# Refining a minibinder against a gammaproteobacterial kinase domain-containing protein

The target was a protein kinase domain-containing protein from Gammaproteobacteria.

Target sequence: MTRSTSGTVKGALPFMAPEMMFRQKGDQLTCALDIWSIGAMMFKLMTGEYPFGVFLNAAVNVKNQKRLDWPSFMTENAQFAPLCRELQKIVDSCLEYDPAKRPTANDLVKMCQNLCYQTSKRHEATVYKLIQNGYSGFAKSQDHDVFFSIHSLYGASSVPSGSKISYSKFPGHPNARAHPVIIEK

Starting binder: MDDDERMLKFLLNRLRGFFKALAGNDSQKRVEVLHEYGPVLVEFLKMVAELLEKSKKKGYSAKKVLREIFKQLSKFAKDRGFDFDFDDFFR

Predicted structure:
Amino acid sequence: MTRSTSGTVKGALPFMAPEMMFRQKGDQLTCALDIWSIGAMMFKLMTGEYPFGVFLNAAVNVKNQKRLDWPSFMTENAQFAPLCRELQKIVDSCLEYDPAKRPTANDLVKMCQNLCYQTSKRHEATVYKLIQNGYSGFAKSQDHDVFFSIHSLYGASSVPSGSKISYSKFPGHPNARAHPVIIEK
Amino acid sequence: MDDDERMLKFLLNRLRGFFKALAGNDSQKRVEVLHEYGPVLVEFLKMVAELLEKSKKKGYSAKKVLREIFKQLSKFAKDRGFDFDFDDFFR
């Protein structure tokens, strides 16, 4: 259906980079299109909203460089605020109007390495000792002890002794380190 | 590729939980979901960035993997009332 091809474009506008939307004869398109689309997708995942709206409003807002502000709820939890601010910086850089100012894919990999999150195997353990007035703790799994601090705890501000946790394991001394730590019900 | 596929399935299962939790409809619920699933979002971003970097190598088809990831993510999101449509403009 010929009108459906316009509808397909309409459905994708919230993630379309400005140089694709407003392409002029002779313009070169680069991999920076993909970086913009990643940024717009992450904004939607993190906030629940499209960064520039939908349909014709998206095109107008992209052209005028009028992006939705980051909502305050992302930085209201002191434990998660540092991570959320770093994610916001990454997404902001992906949504630069000028494609030359956007990070490359390799730049994004480097930025993410400093966030210390992994897709590696999750482990389970039980917290058996808290130290430094609950600021840090130890958990025991079947074959190792793991150390964590509350800076690695996600979804809660503290963890009681006896809690079951899930985590990914990092090398550490004298014990492996857990990050991120999530309390299991 | 086997590692990429295994990671894709793990991440998609985690994101399925994310969208299920987001099915709530107020900002308080969104704060709770972001607190619980923030690490999943970081891992997702890292995986996408790594796959894009790998697409520079001759003979590697990271774009096919990414397209499949986004197809499935769009389907999961739409099934739960979120409109994520990546089909035409994310290669």

Every structure and outcome described here came from a model's prediction, not from an experiment.

## Helices 1 and 2

By the model's reckoning, the F18Y+G38F variant was a stronger binder than the starting design. In helix 1, Phe18 had rested against the target's Leu45, whereas Tyr18 hydrogen-bonded to that residue's backbone. In helix 2, Gly38 had only grazed the target's Leu83, but Phe38 lay against Leu83, Cys84 and Leu87, plausibly filling a nonpolar space that glycine left empty. The binder shifted, bringing its Pro39 onto the target's His179. Neither mutation could be credited alone, and both were carried forward.

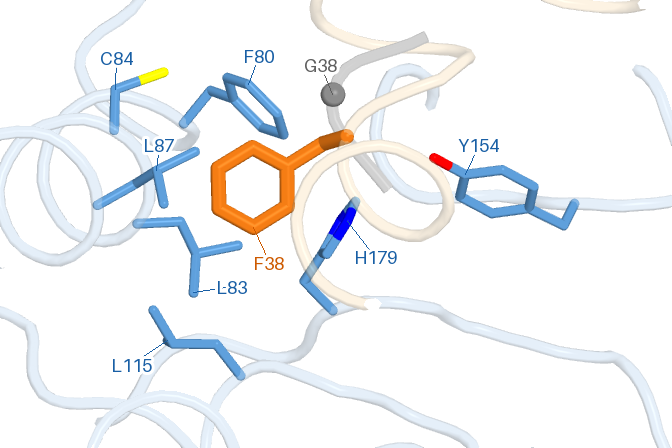
G38F near target residues including Leu83, Cys84 and Leu87, with the old side chain gray, the new one orange and the target blue. Each close-up shows one of several predicted models, with close polar atoms joined by dashes; the text goes by what most predictions agree on, which may be fewer bonds.

The K9E variant lost predicted affinity relative to the best design so far and was dropped. Neither lysine nor glutamate at this helix 1 position held a steady contact with the target. The binder moved and its Pro39 left the target's Tyr154, but the contacts did not explain why reversing the charge had this effect.

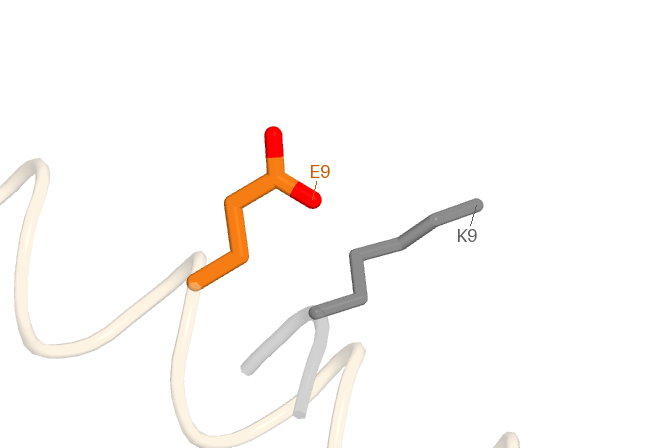
K9E, with no target residue close enough to be drawn.

For E36A+L45T, the prediction was poorer binding, and the pair was not kept. In helix 2, Ala36 touched the target's His151, where Glu36 had lacked a steady partner. Thr45 retained leucine's contacts with the target's Met42 and Cys112 and added Leu108, while the binder's His35 left the target's Asn77. A small, polar threonine may have suited those greasy neighbors poorly, though its effect was not isolated.

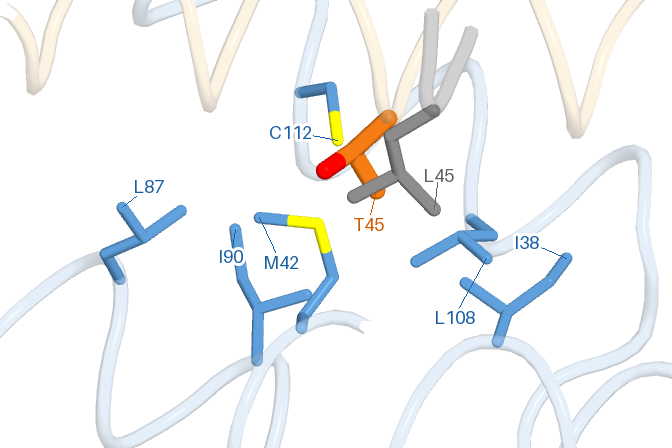
L45T among target residues including Met42, Leu108 and Cys112.

The model judged F10Y a stronger binder than the best design so far. Phe10, in helix 1, had made no lasting contact, whereas Tyr10 met the target's Tyr154. As the binder resettled, its Leu34 reached the target's Met46, its His35 hydrogen-bonded to the backbone of Phe73, and its Glu36 met Phe80. Some contacts lapsed, including that of Phe38 with the target's Leu87. Tyrosine tolerates partial exposure better than phenylalanine, which may have favored this arrangement. F10Y was carried forward with F18Y+G38F.

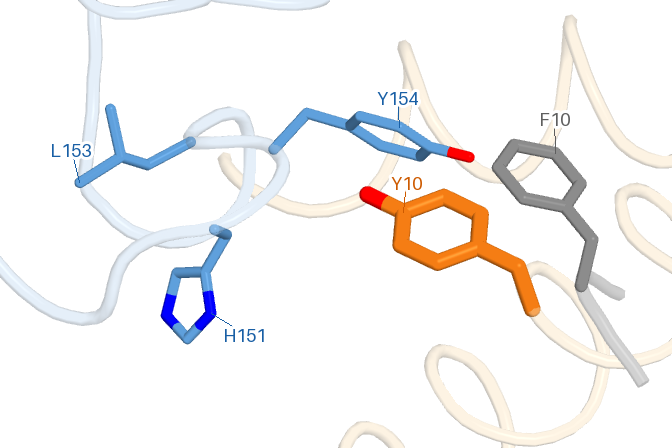
F10Y near the target's His151, Leu153 and Tyr154, with the old binder laid onto the new pose.

## Along the binding face of helix 2

The H35N+E53Q variant gave up affinity in the model and was set aside. His35 had hydrogen-bonded to the backbone of the target's Phe73 and Met74 and leaned on Asn77 and Phe80. Asn35 kept only Phe80, perhaps because it was too short to reach that backbone. Gln53 hydrogen-bonded to the target's Asn106, which Glu53 had merely brushed, but the binder's Glu36 and Lys56 parted from the target's Phe80 and Cys31, respectively.

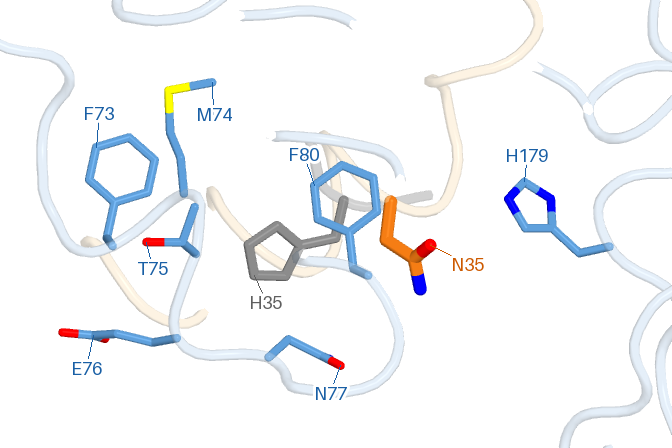
H35N beside target residues including Phe73, Met74, Asn77 and Phe80.

The verdict on F44I was much poorer predicted binding, so Phe44 stayed. Its ring had lain across the target's Met41 and Leu45, while Ile44 found no steady partner. The binder shifted, losing the contacts that its Leu34, His35 and Glu36 had gained with F10Y. Being hydrophobic was apparently not enough here, since the site seemed to need the ring's reach and breadth.

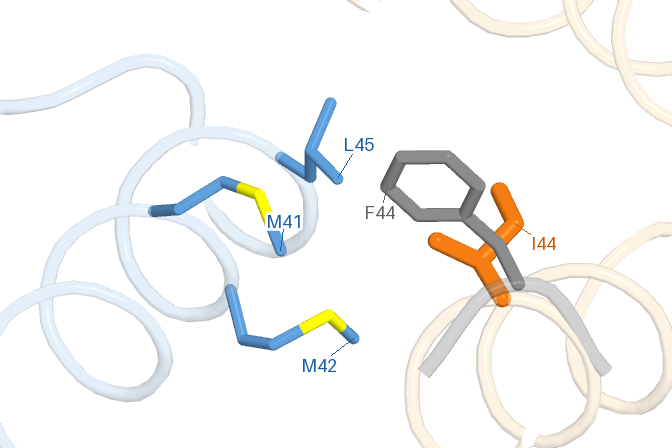
F44I opposite the target's Met41, Met42 and Leu45.

As modelled, F44M+E50R was a weaker binder than the best design so far and was discarded. Met44 only skimmed the target's Met41 and lost Leu45, while Arg50 touched the target's Val109 as glutamate had. The binder moved, breaking the bond from its His35 to the target's Phe73. A flexible methionine probably replaced the ring poorly, although the charge reversal could also have contributed.

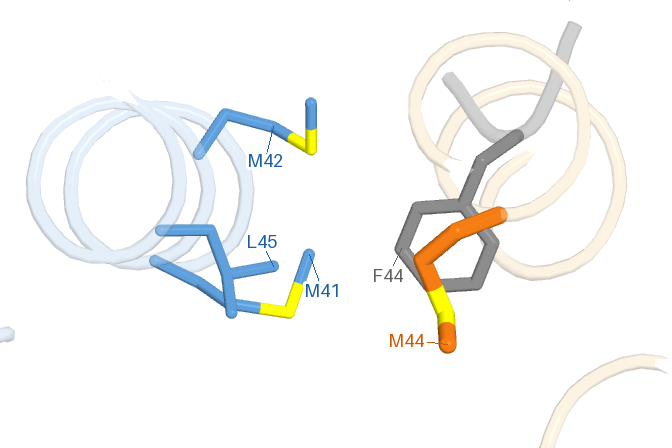
F44M opposite the target's Met41, Met42 and Leu45.

## The flanking helices

The R14I+F19K variant lost a great deal of predicted affinity and was rejected. In helix 1, Arg14 had brushed the target's His151 and Phe19 had covered the target's Leu45. Neither replacement held a contact, and the binder shifted. Trading a ring for a charged lysine beside a leucine was a plausible cost, but it could not be separated from the loss of the arginine.

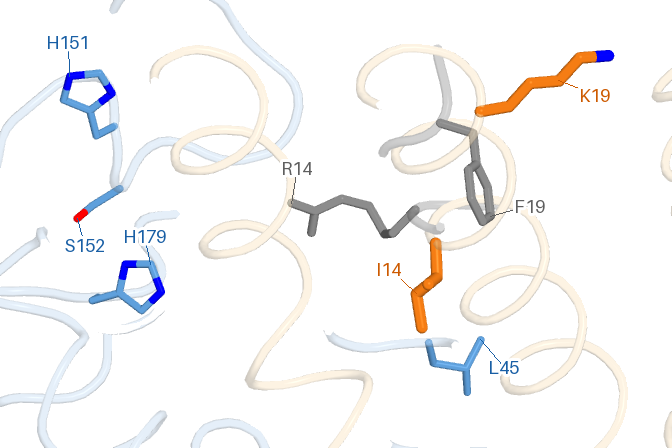
R14I+F19K with the target's Leu45, His151, Ser152 and His179.

For A62L, the computed result was poorer binding, so alanine remained. Ala62, in helix 3, had lightly touched the target's Asp34, yet the larger Leu62 made no steady contact. The binder repositioned, gaining a hydrogen bond from Tyr18 to the backbone of the target's Met46 but losing the one from His35 to the target's Phe73. The extra bulk may have disturbed how the helices sat.

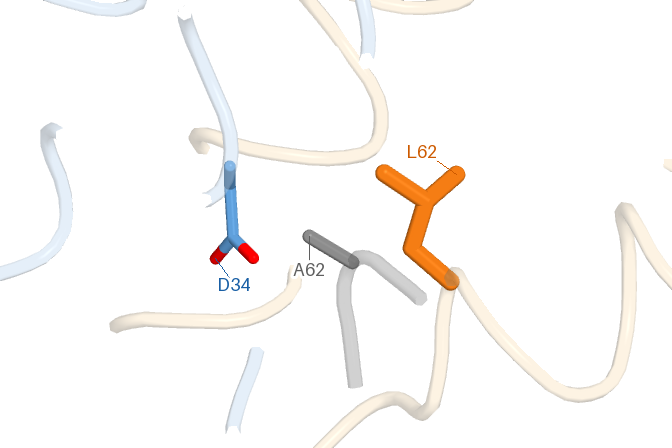
A62L near the target's Asp34.

## The second half of helix 2

By the model's estimate, E53Q alone was a weaker binder than the best design so far, and it was not adopted. Glu53 had grazed the target's Ala105 and Asn106. Gln53 again hydrogen-bonded to Asn106, and the binder's Lys56 again left the target's Cys31. Glutamate's charge may have helped position that lysine, one helical turn away, and the new hydrogen bond brought no net benefit.

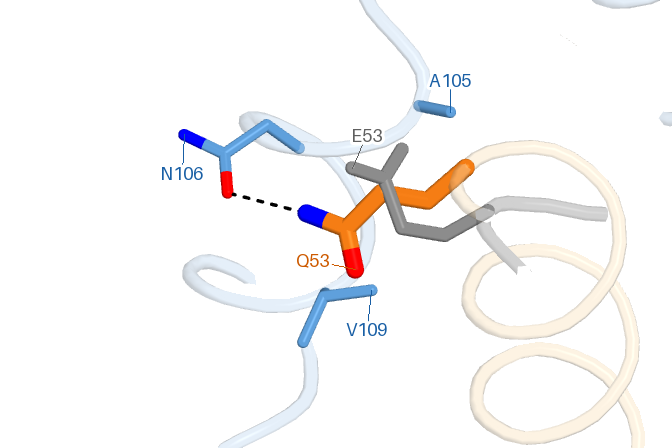
E53Q beside the target's Ala105, Asn106 and Val109.

The E43Y+V48Y variant suffered a large drop in predicted affinity and was abandoned. Glu43 had lain against the target's Tyr117 and His179, whereas Tyr43 met Cys116 and Gln118. Tyr48 kept valine's contact with the target's Ile38 and added Met41. The binder shifted, and its His35, Glu36 and Phe38 each lost a contact. One or both bulky rings may have levered helix 2 out of place.

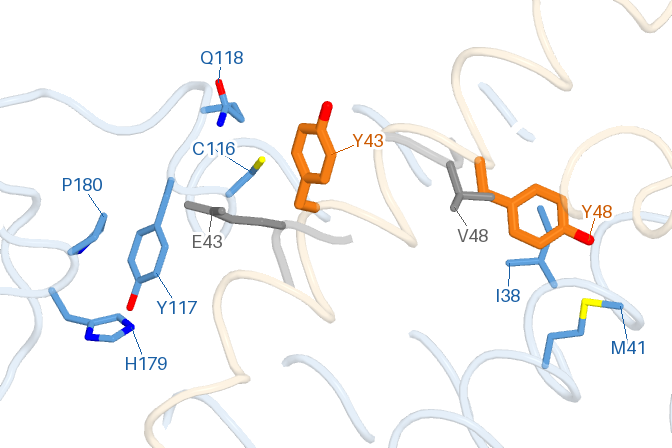
E43Y+V48Y with target residues including Ile38, Met41, Cys116, Tyr117, Gln118 and His179.

## Helix 2 and the C-terminal loop

The outcome for L34I+F86V was far poorer modelled binding, and neither mutation was kept. Leu34, in helix 2, had nestled among the target's Met46, Phe73 and Met74, but Ile34 reached only Phe73. In the loop, position 86 exchanged a glancing contact with the target's Lys44 for one with Phe15. The binder moved, and its Val42 left the target's Leu83. Isoleucine branches closer to the backbone than leucine and may have fitted less well, though the loop mutation could have shared the blame.

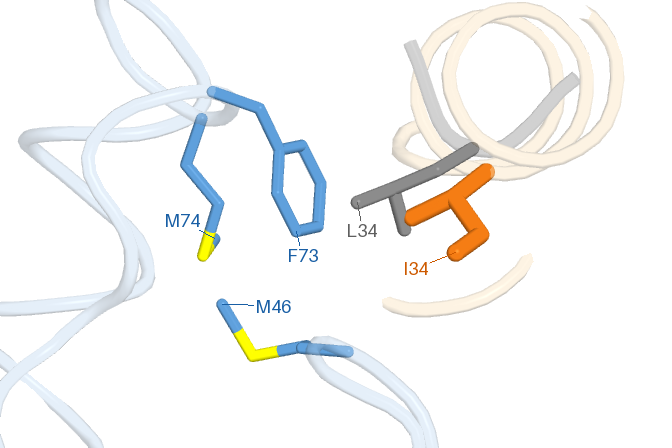
L34I among the target's Met46, Phe73 and Met74.

The model rated E43Y+F84L a weaker binder than the best design so far, and it was dropped. Tyr43 again traded the target's Tyr117 and His179 for Cys116 and Gln118. In the loop, Phe84 had spanned the target's Lys44 and Leu45, while the smaller Leu84 held only Lys44. The binder's His35, Glu36 and Phe38 lost the same contacts as with E43Y+V48Y, which cast suspicion on Tyr43 without isolating it.

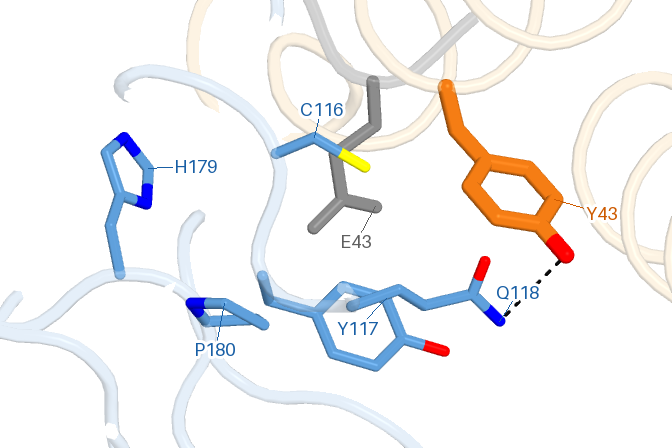
E43Y near the target's Cys116, Tyr117, Gln118, His179 and Pro180.

The D87A variant lost computed affinity, so Asp87 was retained. Neither side chain at this loop position touched the target steadily, yet the binder shifted and its His35, Glu36 and Phe38 again lost contacts. Nothing in the local contacts accounted for the result.

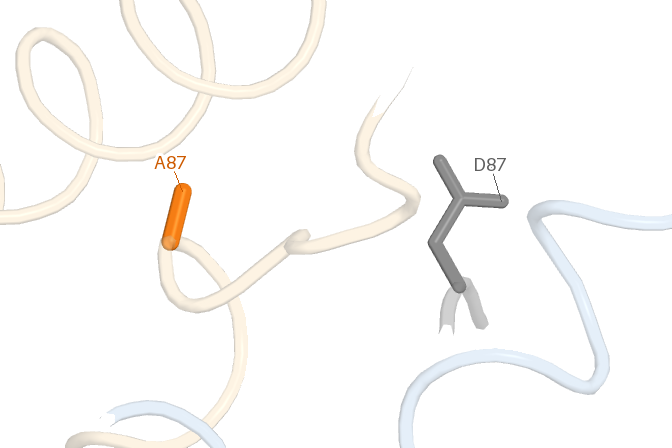
D87A, with the old binder laid onto the new pose and no target residue close enough to be drawn.

For A49D+D85I, the prediction was much poorer binding, and the pair was rejected. Ala49, in helix 2, had sat against the target's Leu108, and the loop's Asp85 had brushed the target's Phe15 and Tyr50. The model could not place this variant with confidence, so its contacts were unknown. Burying a charged aspartate against leucine would be costly, which offered one possible explanation.

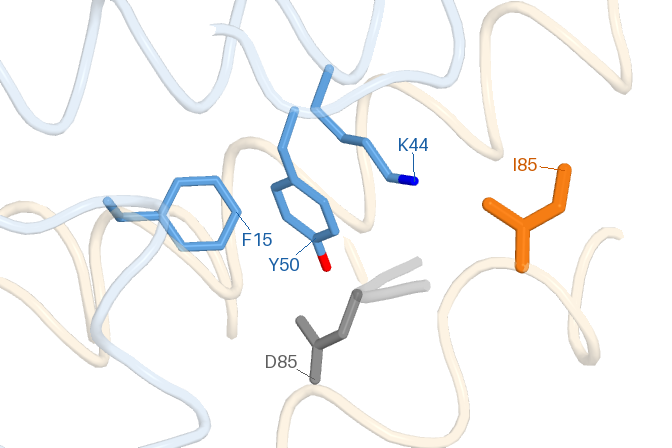
D85I near the target's Phe15, Lys44 and Tyr50, with the variant laid onto the earlier design's pose.

By the model's reckoning, L34M was a weaker binder than the best design so far, so leucine stayed. Met34 kept the target's Met46 and Met74 but lost Phe73. As the binder moved, its Glu36 and Phe38 left the target's Phe80, and its Val42 left Leu83. Together with the Ile34 variant, this suggested that leucine's particular shape mattered here.

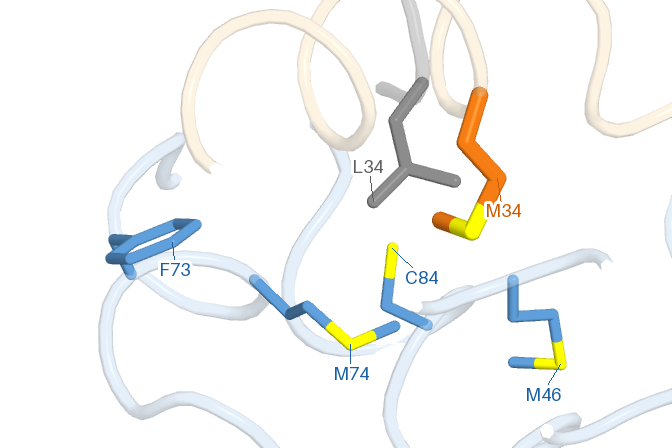
L34M among the target's Met46, Phe73, Met74 and Cys84.

## The whole interface

The best design overall carried F10Y+F18Y+G38F. It was predicted to bind far better than the starting design, and its interface was modelled with confidence.

Final binder: MDDDERMLKYLLNRLRGYFKALAGNDSQKRVEVLHEYFPVLVEFLKMVAELLEKSKKKGYSAKKVLREIFKQLSKFAKDRGFDFDFDDFFR

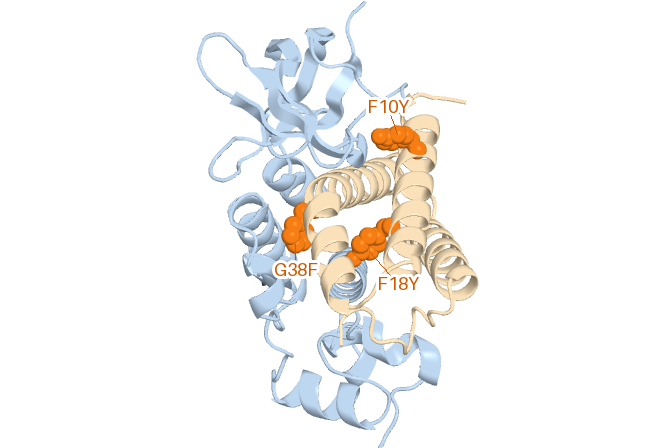
The final complex, with the target pale blue, the binder pale orange and the side chains changed by F10Y+F18Y+G38F as orange spheres.

The predictions favored a binder whose helix 2 presented a closely fitted hydrophobic face. That meant leucine at 34 against the target's Met46, Phe73 and Met74, a large ring at 38 against Phe80, Leu83 and Cys84, and phenylalanine at 44 across Met41 and Leu45. The binder's own Leu45, Val48 and Ala49 continued this nonpolar stripe, and its Phe19 and Phe84 flanked it. Among polar groups, the predictions favored His35 and Tyr18 hydrogen-bonding to the target's backbone, Tyr10 beside the target's Tyr154, and glutamate at 53.

They argued against reshaping the binder's Leu34 or Phe44, enlarging Ala62, or assuming that residues without steady contacts, such as Lys9 and Asp87, were free to change. Less certainly, because those mutations came in pairs, they also disfavored bulky rings at binder positions 43 and 48, and polar or charged side chains at 19, 45 and 49.